The target is a DUF3299 domain-containing protein from Burkholderiales, and the binder is an 83-residue minibinder.

Target sequence: MHSPLSPFAPLAARADVVAWSVLTDIKTQIQNRRIVPVYTPAVAALNQKTQRLQGFMVPLGPGEQQRHFLLASVPPTCAFCTPGGPESMVEVRTREPVKYSLNAVVVEGKFHVLQNDPYGLYYRITEAVGVK
Starting binder, the first baseline: DDDWIDEKEREFSRIVEAMKEFGDDPLFEFFVETYREYSREYKELLRNPDGDEKDIKLIKERIQVILQMMKKYAQYKERRERQ

Structure prediction before any mutation:
Amino acid sequence: MHSPLSPFAPLAARADVVAWSVLTDIKTQIQNRRIVPVYTPAVAALNQKTQRLQGFMVPLGPGEQQRHFLLASVPPTCAFCTPGGPESMVEVRTREPVKYSLNAVVVEGKFHVLQNDPYGLYYRITEAVGVK
Amino acid sequence: DDDWIDEKEREFSRIVEAMKEFGDDPLFEFFVETYREYSREYKELLRNPDGDEKDIKLIKERIQVILQMMKKYAQYKERRERQ
């Protein structure tokens, strides 16, 4: 059976980055009236290790140089892109600033698979730097 | 123009209203906080007669991006939580 490609996975089809399909192909459950993630072994294996991610910046500050942003599987400005939840975004905390761009960027840093995050985030990458 | 922010506030309010039926959502509240910070910064820049037009343009772009993210998130919640 030919599996449909996620519109987000061929975002560059790069062998050197974690595919968004790995991050988004997870289950959720209801716990205490909240949706919580049930991570796969593939996702768990990424935890606490250096990973590269490619995606679109959702800036969380007003400046051109960003130290804190979300990396999303689709551009936030794409009106026709399929809406996604926290499985389709990664919070990025950089070691060095990344210049805001409308184009996809690549970041590299320590990847975290989160439990009980106060903002409901599933993924974070810390000490991140931009990769050319 | 100054009417631009009034239209964005109406857009913001519609999204917040749509999200009320889904209860507390900390990630959405994080987006709400981000929008409100940008809105305050925009208004402060406009009140400064020497306000830098580049900064005004940049903060307007930030407001548009966060609102689009909020819209997408609301659509996600509606799909996951309604029958």

Every structure here is modelled, and every verdict on binding is computed from how a structure prediction model scored the interface, not measured.

## Round 1

Problem: On the binder, L27M and E41I fall on helix 2, and E61R and Y76N on helix 3. What happens when all four change together?

Solution: The edited design is far inferior by the score, so the baseline stays. M27 keeps L27's contacts with target P86, M89, L121 and Y119, and I41 gains P62. The clearer loss is at 76, where Y76 covers target G84, G85 and P86 but N76 reaches only T82. Losing a large aromatic surface there may matter, though four edits share the result.

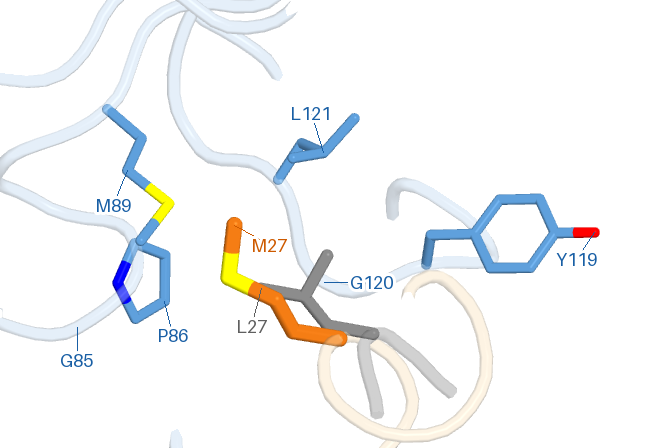
Close-up of L27M, with the old side chain gray, the new one orange and target residues G85, P86, M89, Y119, G120 and L121 blue. Each close-up shows one of several predicted models, with close polar atoms joined by dashes; only those that persist from model to model count as bonds in the text.

## Round 2

Problem: L27I swaps one nonpolar side chain for another of similar size, and R80K, near the end of helix 3, keeps the positive charge. Do such mild edits matter?

Solution: Yes, the pair underperforms in silico, and the baseline stays. I27 still touches target P86 but loses M89 and L121. K80 loses the hydrogen bond that R80 makes to target T28. Since the charge is unchanged, R80's value probably lies in that bond more than in charge alone.

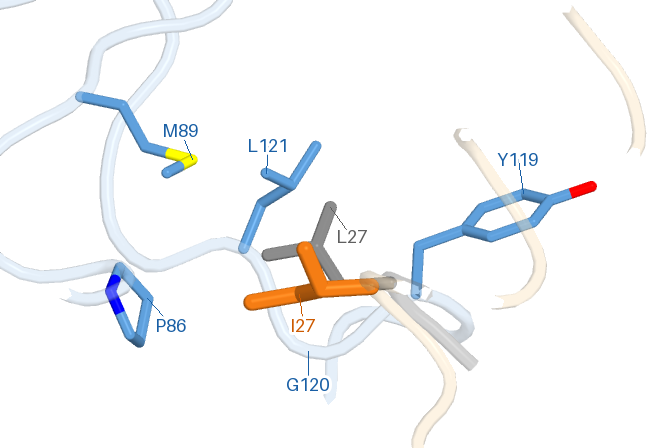
Close-up of L27I beside target residues P86, M89, Y119, G120 and L121.

## Round 3

Problem: Four helix 3 edits arrive together: R62S, Y76A, R79S and R80W. Three shorten a side chain and one brings in a large aromatic. What should we expect?

Solution: A much weaker binder is expected, and the baseline stays. R62 lies against target P59, P62 and Y100 and bonds to the backbone of G61 and G63; S62 keeps only a faint touch on P59. A76 gives up G84, G85 and P86, and W80 loses the T28 bond. The short side chains probably cannot reach what the long ones did, but no single edit can be blamed.

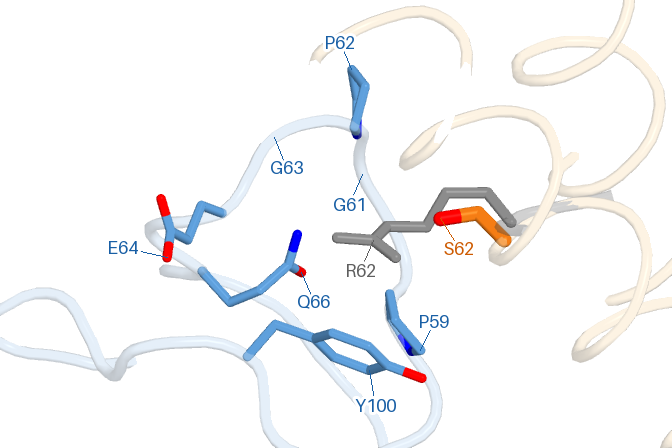
Close-up of R62S beside target residues P59, G61, P62, G63, E64, Q66 and Y100.

## Round 4

Problem: E61F and Q75Y put two aromatic residues on helix 3. Does more aromatic surface help?

Solution: The pair is expected to hurt badly, and the baseline stays. F61 does gain target Y100 and L102, where E61 had no steady contact, and Y75 holds on to P83. Meanwhile the unedited R62 loses P62 and its bond to G61, and V65 loses P59. New contacts at 61 may come at the expense of neighbors.

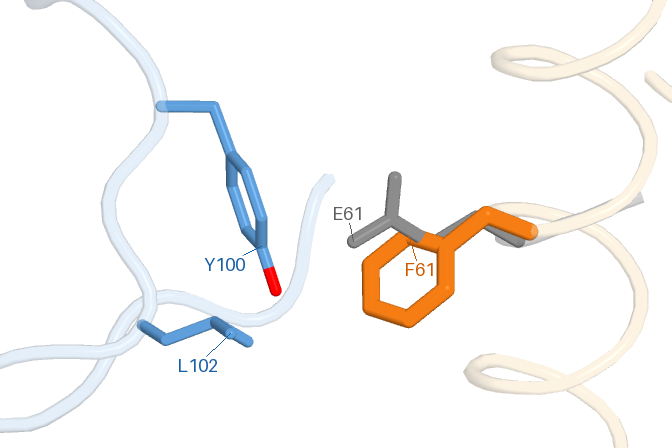
Close-up of E61F beside target residues Y100 and L102.

## Round 5

Problem: E61F returns, now with R62I, which replaces a long charged side chain with a branched nonpolar one. Can the helix trade polarity for grease?

Solution: This design is far inferior by the score; the baseline stays. F61 again meets target Y100 and L102, but I62 keeps only P59, losing P62, Y100 and the hydrogen bonds to G61 and G63. A nonpolar side chain cannot make those bonds, which is a likely part of the cost.

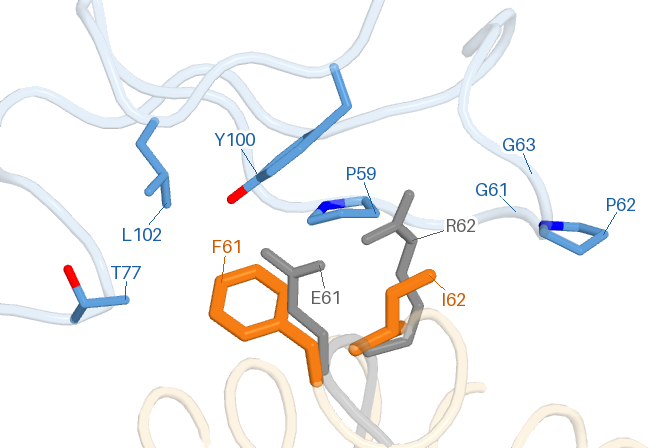
Close-up of R62I and E61F beside target residues P59, G61, P62, G63, T77, Y100 and L102.

## Round 6

Problem: T34M on helix 2 and V65I on helix 3 each enlarge a side chain slightly. Is there room?

Solution: By the score the pair is far weaker than the baseline, which stays. Yet M34 still rests on target L60, and I65 still meets P59 and P76. The only listed loss is R62's contact with P62. The contacts do not explain so large a drop.

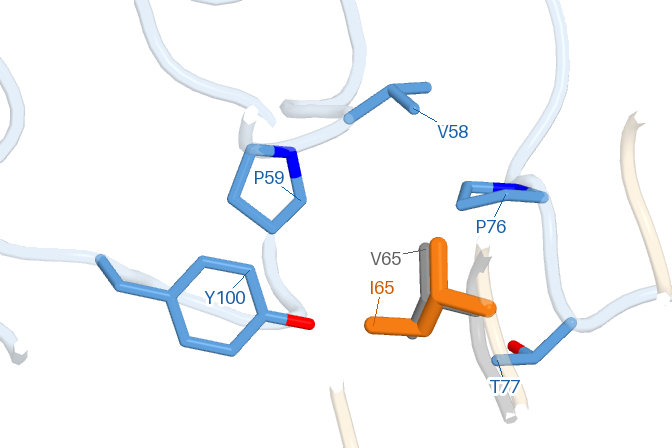
Close-up of V65I beside target residues V58, P59, P76, T77 and Y100.

## Round 7

Problem: R62Q and Q68M, both on helix 3, swap a charged side chain for a neutral polar one and a polar one for a nonpolar one. How does the pair fare?

Solution: It outperforms the baseline in silico and becomes the new baseline, carrying Q62 and M68. Q62 keeps R62's contacts with target P59, P62 and Y100 and its bond to G63, giving up only the one to G61. M68 lightly touches P76 and T77. Position 62 seems to need a polar side chain with reach rather than a charge, though the gain belongs to the pair.

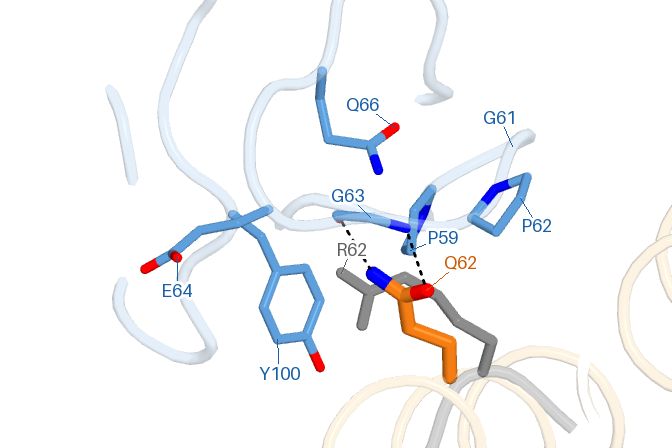
Close-up of R62Q beside target residues P59, G61, P62, G63, E64, Q66 and Y100.

## Round 8

Problem: On helix 2, L27F adds an aromatic ring and F31Y adds a hydroxyl to one. Will this face of the target accept them?

Solution: The pair is expected to be a weaker binder, and the baseline stays. F27 keeps target M89 and L121 and adds L70, G85 and P86. Y31 keeps L70 but loses M89. The added hydroxyl may sit poorly among nonpolar neighbors; the broader contact at 27 does not rescue the pair.

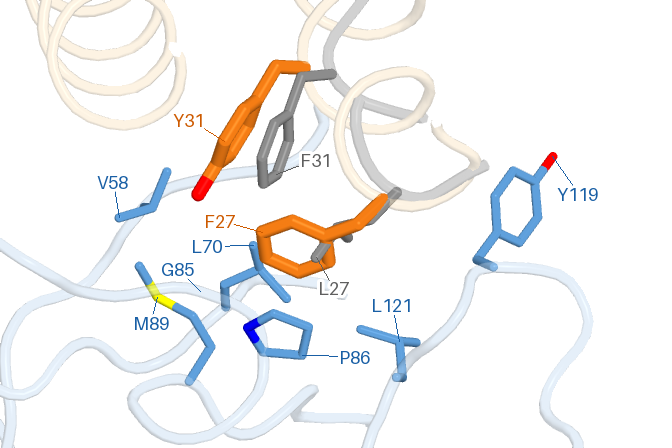
Close-up of L27F and F31Y beside target residues V58, L70, G85, P86, M89, Y119 and L121.

## Round 9

Problem: Q62N shortens a polar side chain, and K72H replaces a long charged one with a ring. Both lie on helix 3. Is the reach needed?

Solution: The score hardly moves, so the baseline stays. N62 only grazes target P59, G61, P62 and G63. H72 keeps P83 and a bond to the backbone of C78, but loses P76 and the bond to C81. Staying polar at both positions may soften those losses.

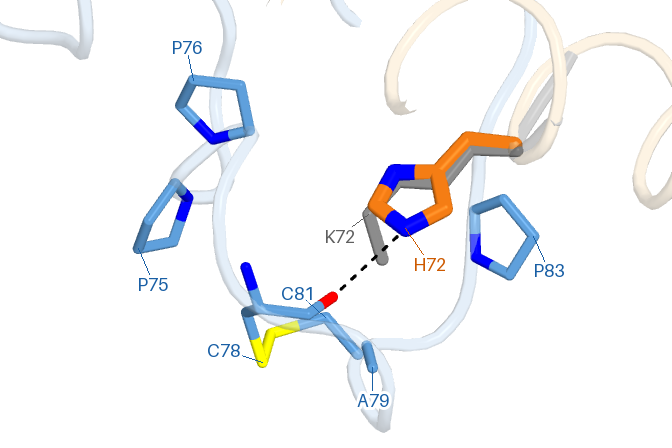
Close-up of K72H beside target residues P75, P76, C78, A79, C81 and P83.

## Round 10

Problem: L27I is back, this time with E33S, also on helix 2. Does a different partner change the verdict?

Solution: This time the design is level with the baseline, which stays. I27 meets target P86 and L121 but loses M89 and its backbone hydrogen bond with Y119. Position 33 has no steady contact before or after. Isoleucine looks tolerable at 27, with no sign of an advantage.

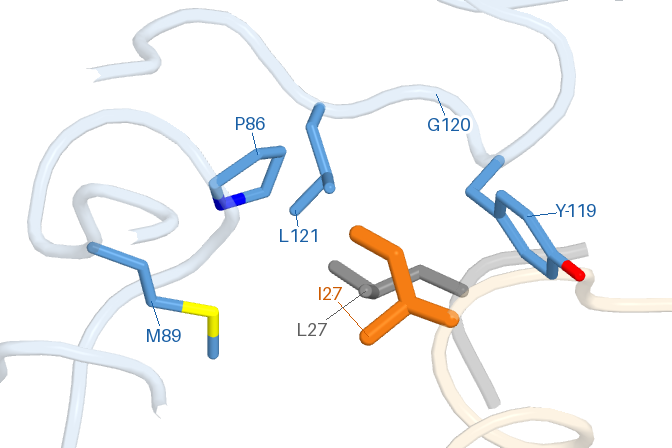
Close-up of L27I beside target residues P86, M89, Y119, G120 and L121.

## Round 11

Problem: Helix 3 takes four edits: E61Y, I66V, Q75R and R80F. What do two new aromatics and a new charge bring?

Solution: A steep fall by the score; the baseline stays. Y61 holds target Y100 and L102 and adds T77, while R75 keeps P83. F80 still rests on I35 but loses R80's contact and hydrogen bond with T28, which a phenylalanine side chain cannot form. That loss may contribute, among four edits.

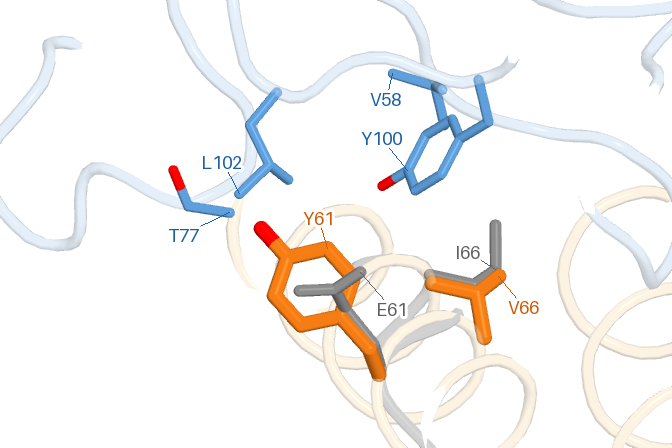
Close-up of E61Y and I66V beside target residues V58, T77, Y100 and L102.

## Round 12

Problem: Y38H on helix 2 is paired with K72H on helix 3. Can histidine serve at both places?

Solution: The pair is superior by the score and becomes the new baseline, with H38 and H72. H38 keeps target G61 and P62, adds L60 and retains the bond to G61's backbone, losing the one to P59. H72 keeps P83 and the C78 bond. Histidine, both polar and aromatic, seems to suit these mixed surroundings. K72H made no clear difference beside Q62N, so the credit stays shared.

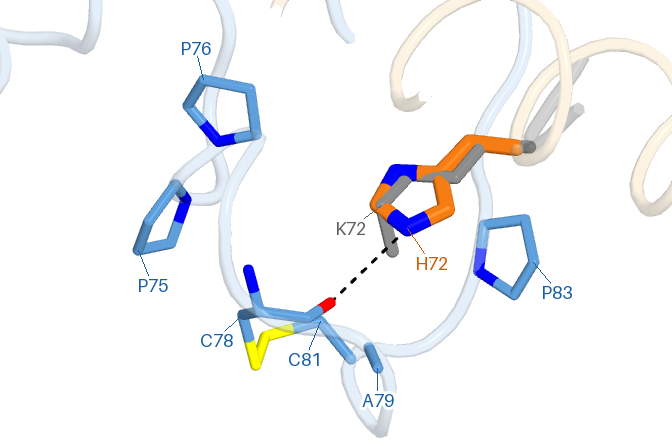
Close-up of K72H beside target residues P75, P76, C78, A79, C81 and P83.

## Round 13

Problem: E41Y on helix 2 and M68Y on helix 3 each introduce a tyrosine. Is it worth the bulk?

Solution: There is no real change in the score, and the baseline stays. Y41 touches target P62 just as E41 did. Y68 keeps P76 and adds T77, while the neighboring H72 loses its bond to C78. That small gain and loss may roughly cancel.

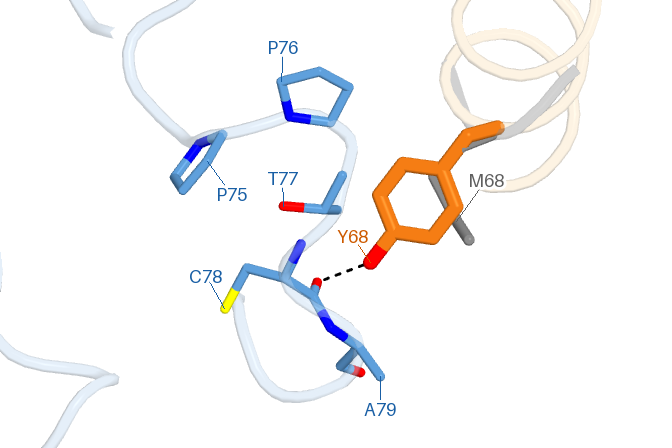
Close-up of M68Y beside target residues P75, P76, T77, C78 and A79.

## Round 14

Problem: H38W and H72W turn both histidines into the largest side chain there is. Does size pay?

Solution: The double edit is expected to hurt severely, and the baseline stays. Both tryptophans gain contacts: W38 adds target P59, and W72 adds V74, P75 and P76. Both lose their backbone hydrogen bonds, and on helix 2 F30 loses Y119 and F31 loses M89. The bulk probably disturbs the rest of the interface.

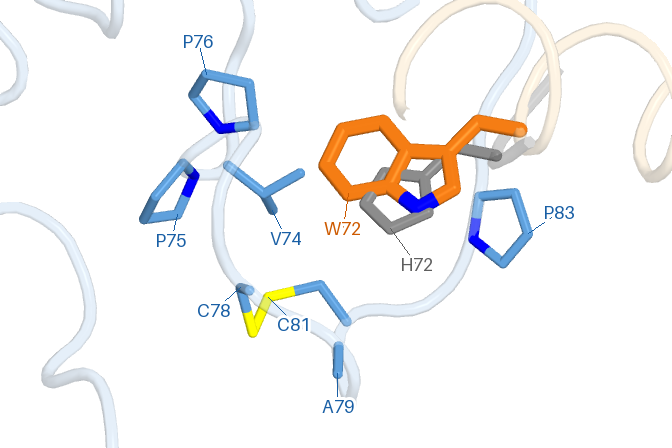
Close-up of H72W beside target residues V74, P75, P76, C78, A79, C81 and P83.

## Round 15

Problem: T34W on helix 2 joins R80F on helix 3. Can two aromatics replace two polar residues?

Solution: The pair underperforms in silico, so the baseline stays. W34 keeps target L60 and adds P59; F80 keeps I35 but loses the T28 bond. The lost bond is a plausible cost, and the extra contact at 34 does not make up for it.

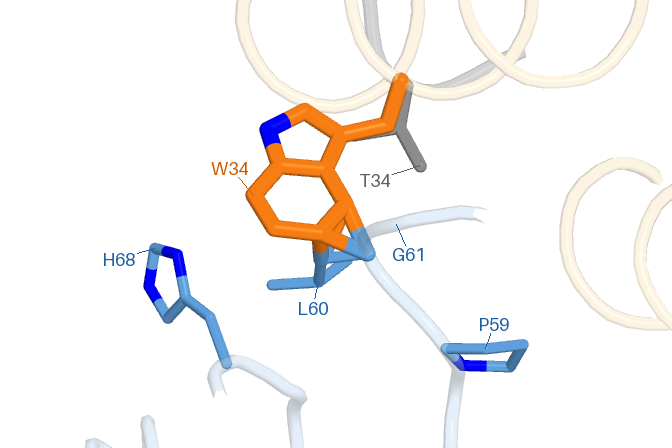
Close-up of T34W beside target residues P59, L60, G61 and H68.

## Round 16

Problem: H38L on helix 2 comes with L58I, V65A and M68G on helix 3. Two of these edits cut side chains down. What does the interface do?

Solution: It is expected to be a stronger binder, and all four edits enter the new baseline. L38 keeps target G61 and P62 but drops L60 and the G61 bond. I58 keeps only E64, A65 trades V58 and P76 for P59, and G68 barely meets P76. K54 gains a salt bridge with E64. Smaller side chains may relieve crowding on helix 3, but nothing here separates the four.

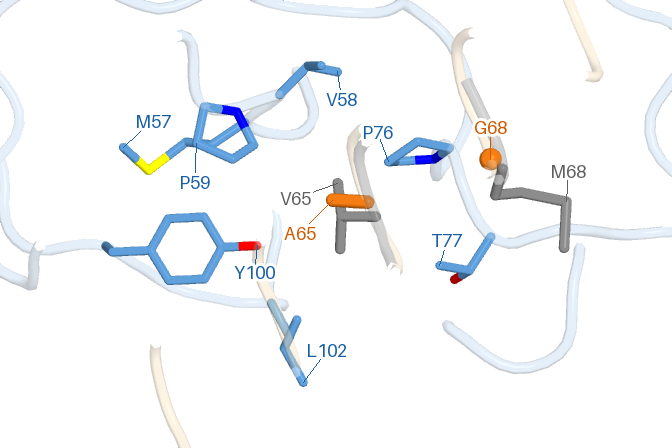
Close-up of V65A and M68G beside target residues M57, V58, P59, P76, T77, Y100 and L102.

## Round 17

Problem: T34W returns with G68Y, which puts a large side chain where there is none. Does filling the space help?

Solution: The result is far inferior by the score, and the baseline stays. W34 keeps target L60 and adds G61. Y68 gains P76, C78, P83 and a bond to C78's backbone. However, A65 loses P59, M69 loses M89 and H72 loses P76. The added bulk may displace these neighbors.

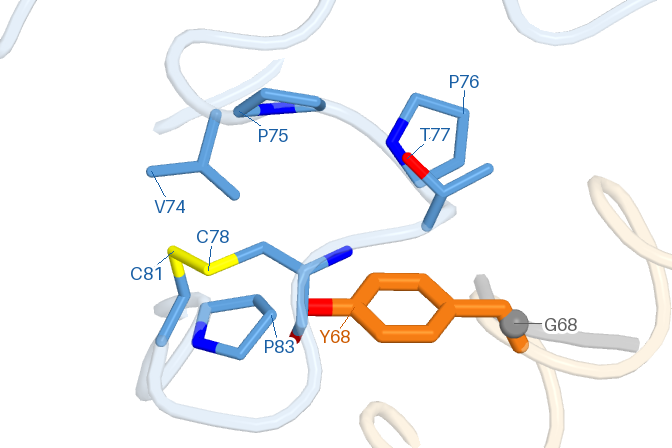
Close-up of G68Y beside target residues V74, P75, P76, T77, C78, C81 and P83.

## Round 18

Problem: L38H restores histidine on helix 2, while E61N removes a charge on helix 3. Does either matter now?

Solution: Together they leave the score about where it was, and the baseline stays. H38 regains target L60 and a bond to P59's backbone; N61 keeps L102 and adds Y100. Position 38 seems to accept either a nonpolar or a polar side chain of moderate size.

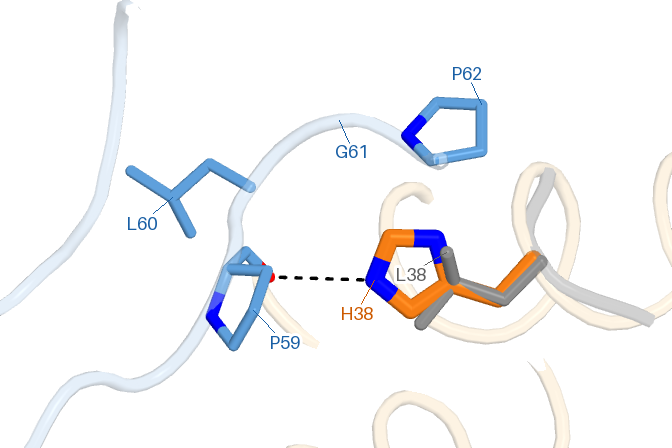
Close-up of L38H beside target residues P59, L60, G61 and P62.

## Round 19

Problem: E61N comes again, with S13N on helix 1. What can a residue away from the target add?

Solution: Nothing the score can distinguish, so the baseline stays. Position 13 has no steady target contact before or after, and N61 touches L102 as E61 does. With the contacts unchanged, a level result is unsurprising.

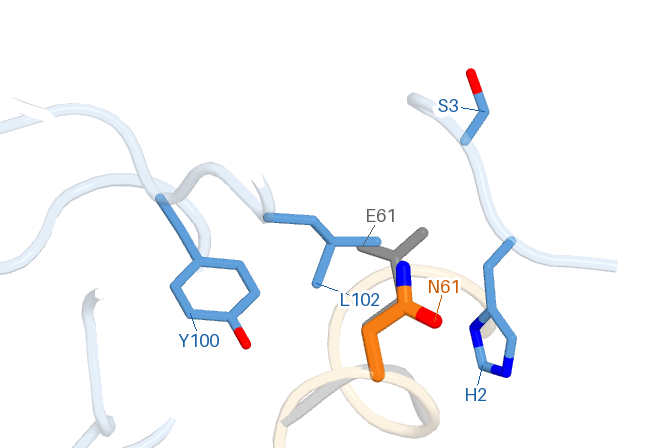
Close-up of E61N beside target residues H2, S3, Y100 and L102.

## What this target wants

The best design is the one set in round 16, far superior to the start by the score and with a confident modelled interface: DDDWIDEKEREFSRIVEAMKEFGDDPLFEFFVETYRELSREYKELLRNPDGDEKDIKIIKEQIQAILGMMKHYAQYKERRERQ

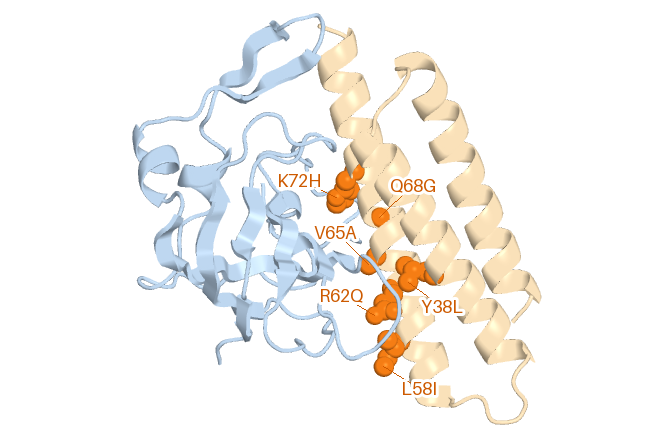
The whole final complex, with the target pale blue, the binder pale orange and the side chains that differ from the start as orange spheres.

The predictions favor a nonpolar stripe on binder helix 2. L27, F30 and F31 face target L60, L70, Y119 and L121, and no replacement tried at 27 or 31 scores better. T34 belongs beside L60; methionine and tryptophan there appear only in losing pairs. Position 38 accepts leucine or histidine, while tryptophan shares in a large loss.

On helix 3, the predictions favor polar side chains with reach: Q62 beside P59, P62 and Y100, and H72 bonding to the backbone near C78. Y76 over G84, G85 and P86 and R80 bonding to T28 look worth keeping, since every round that replaces either one loses. Small residues at 65 and 68 belong to the best design, though they arrived together.

What to avoid is bulk added for its own sake. Aromatics at 61 and tryptophan at 34 or 72 keep or gain contacts, yet every design carrying them scores worse. Each had company, so these are cautions rather than proofs. The predictions reward contacts that leave their neighbors in place.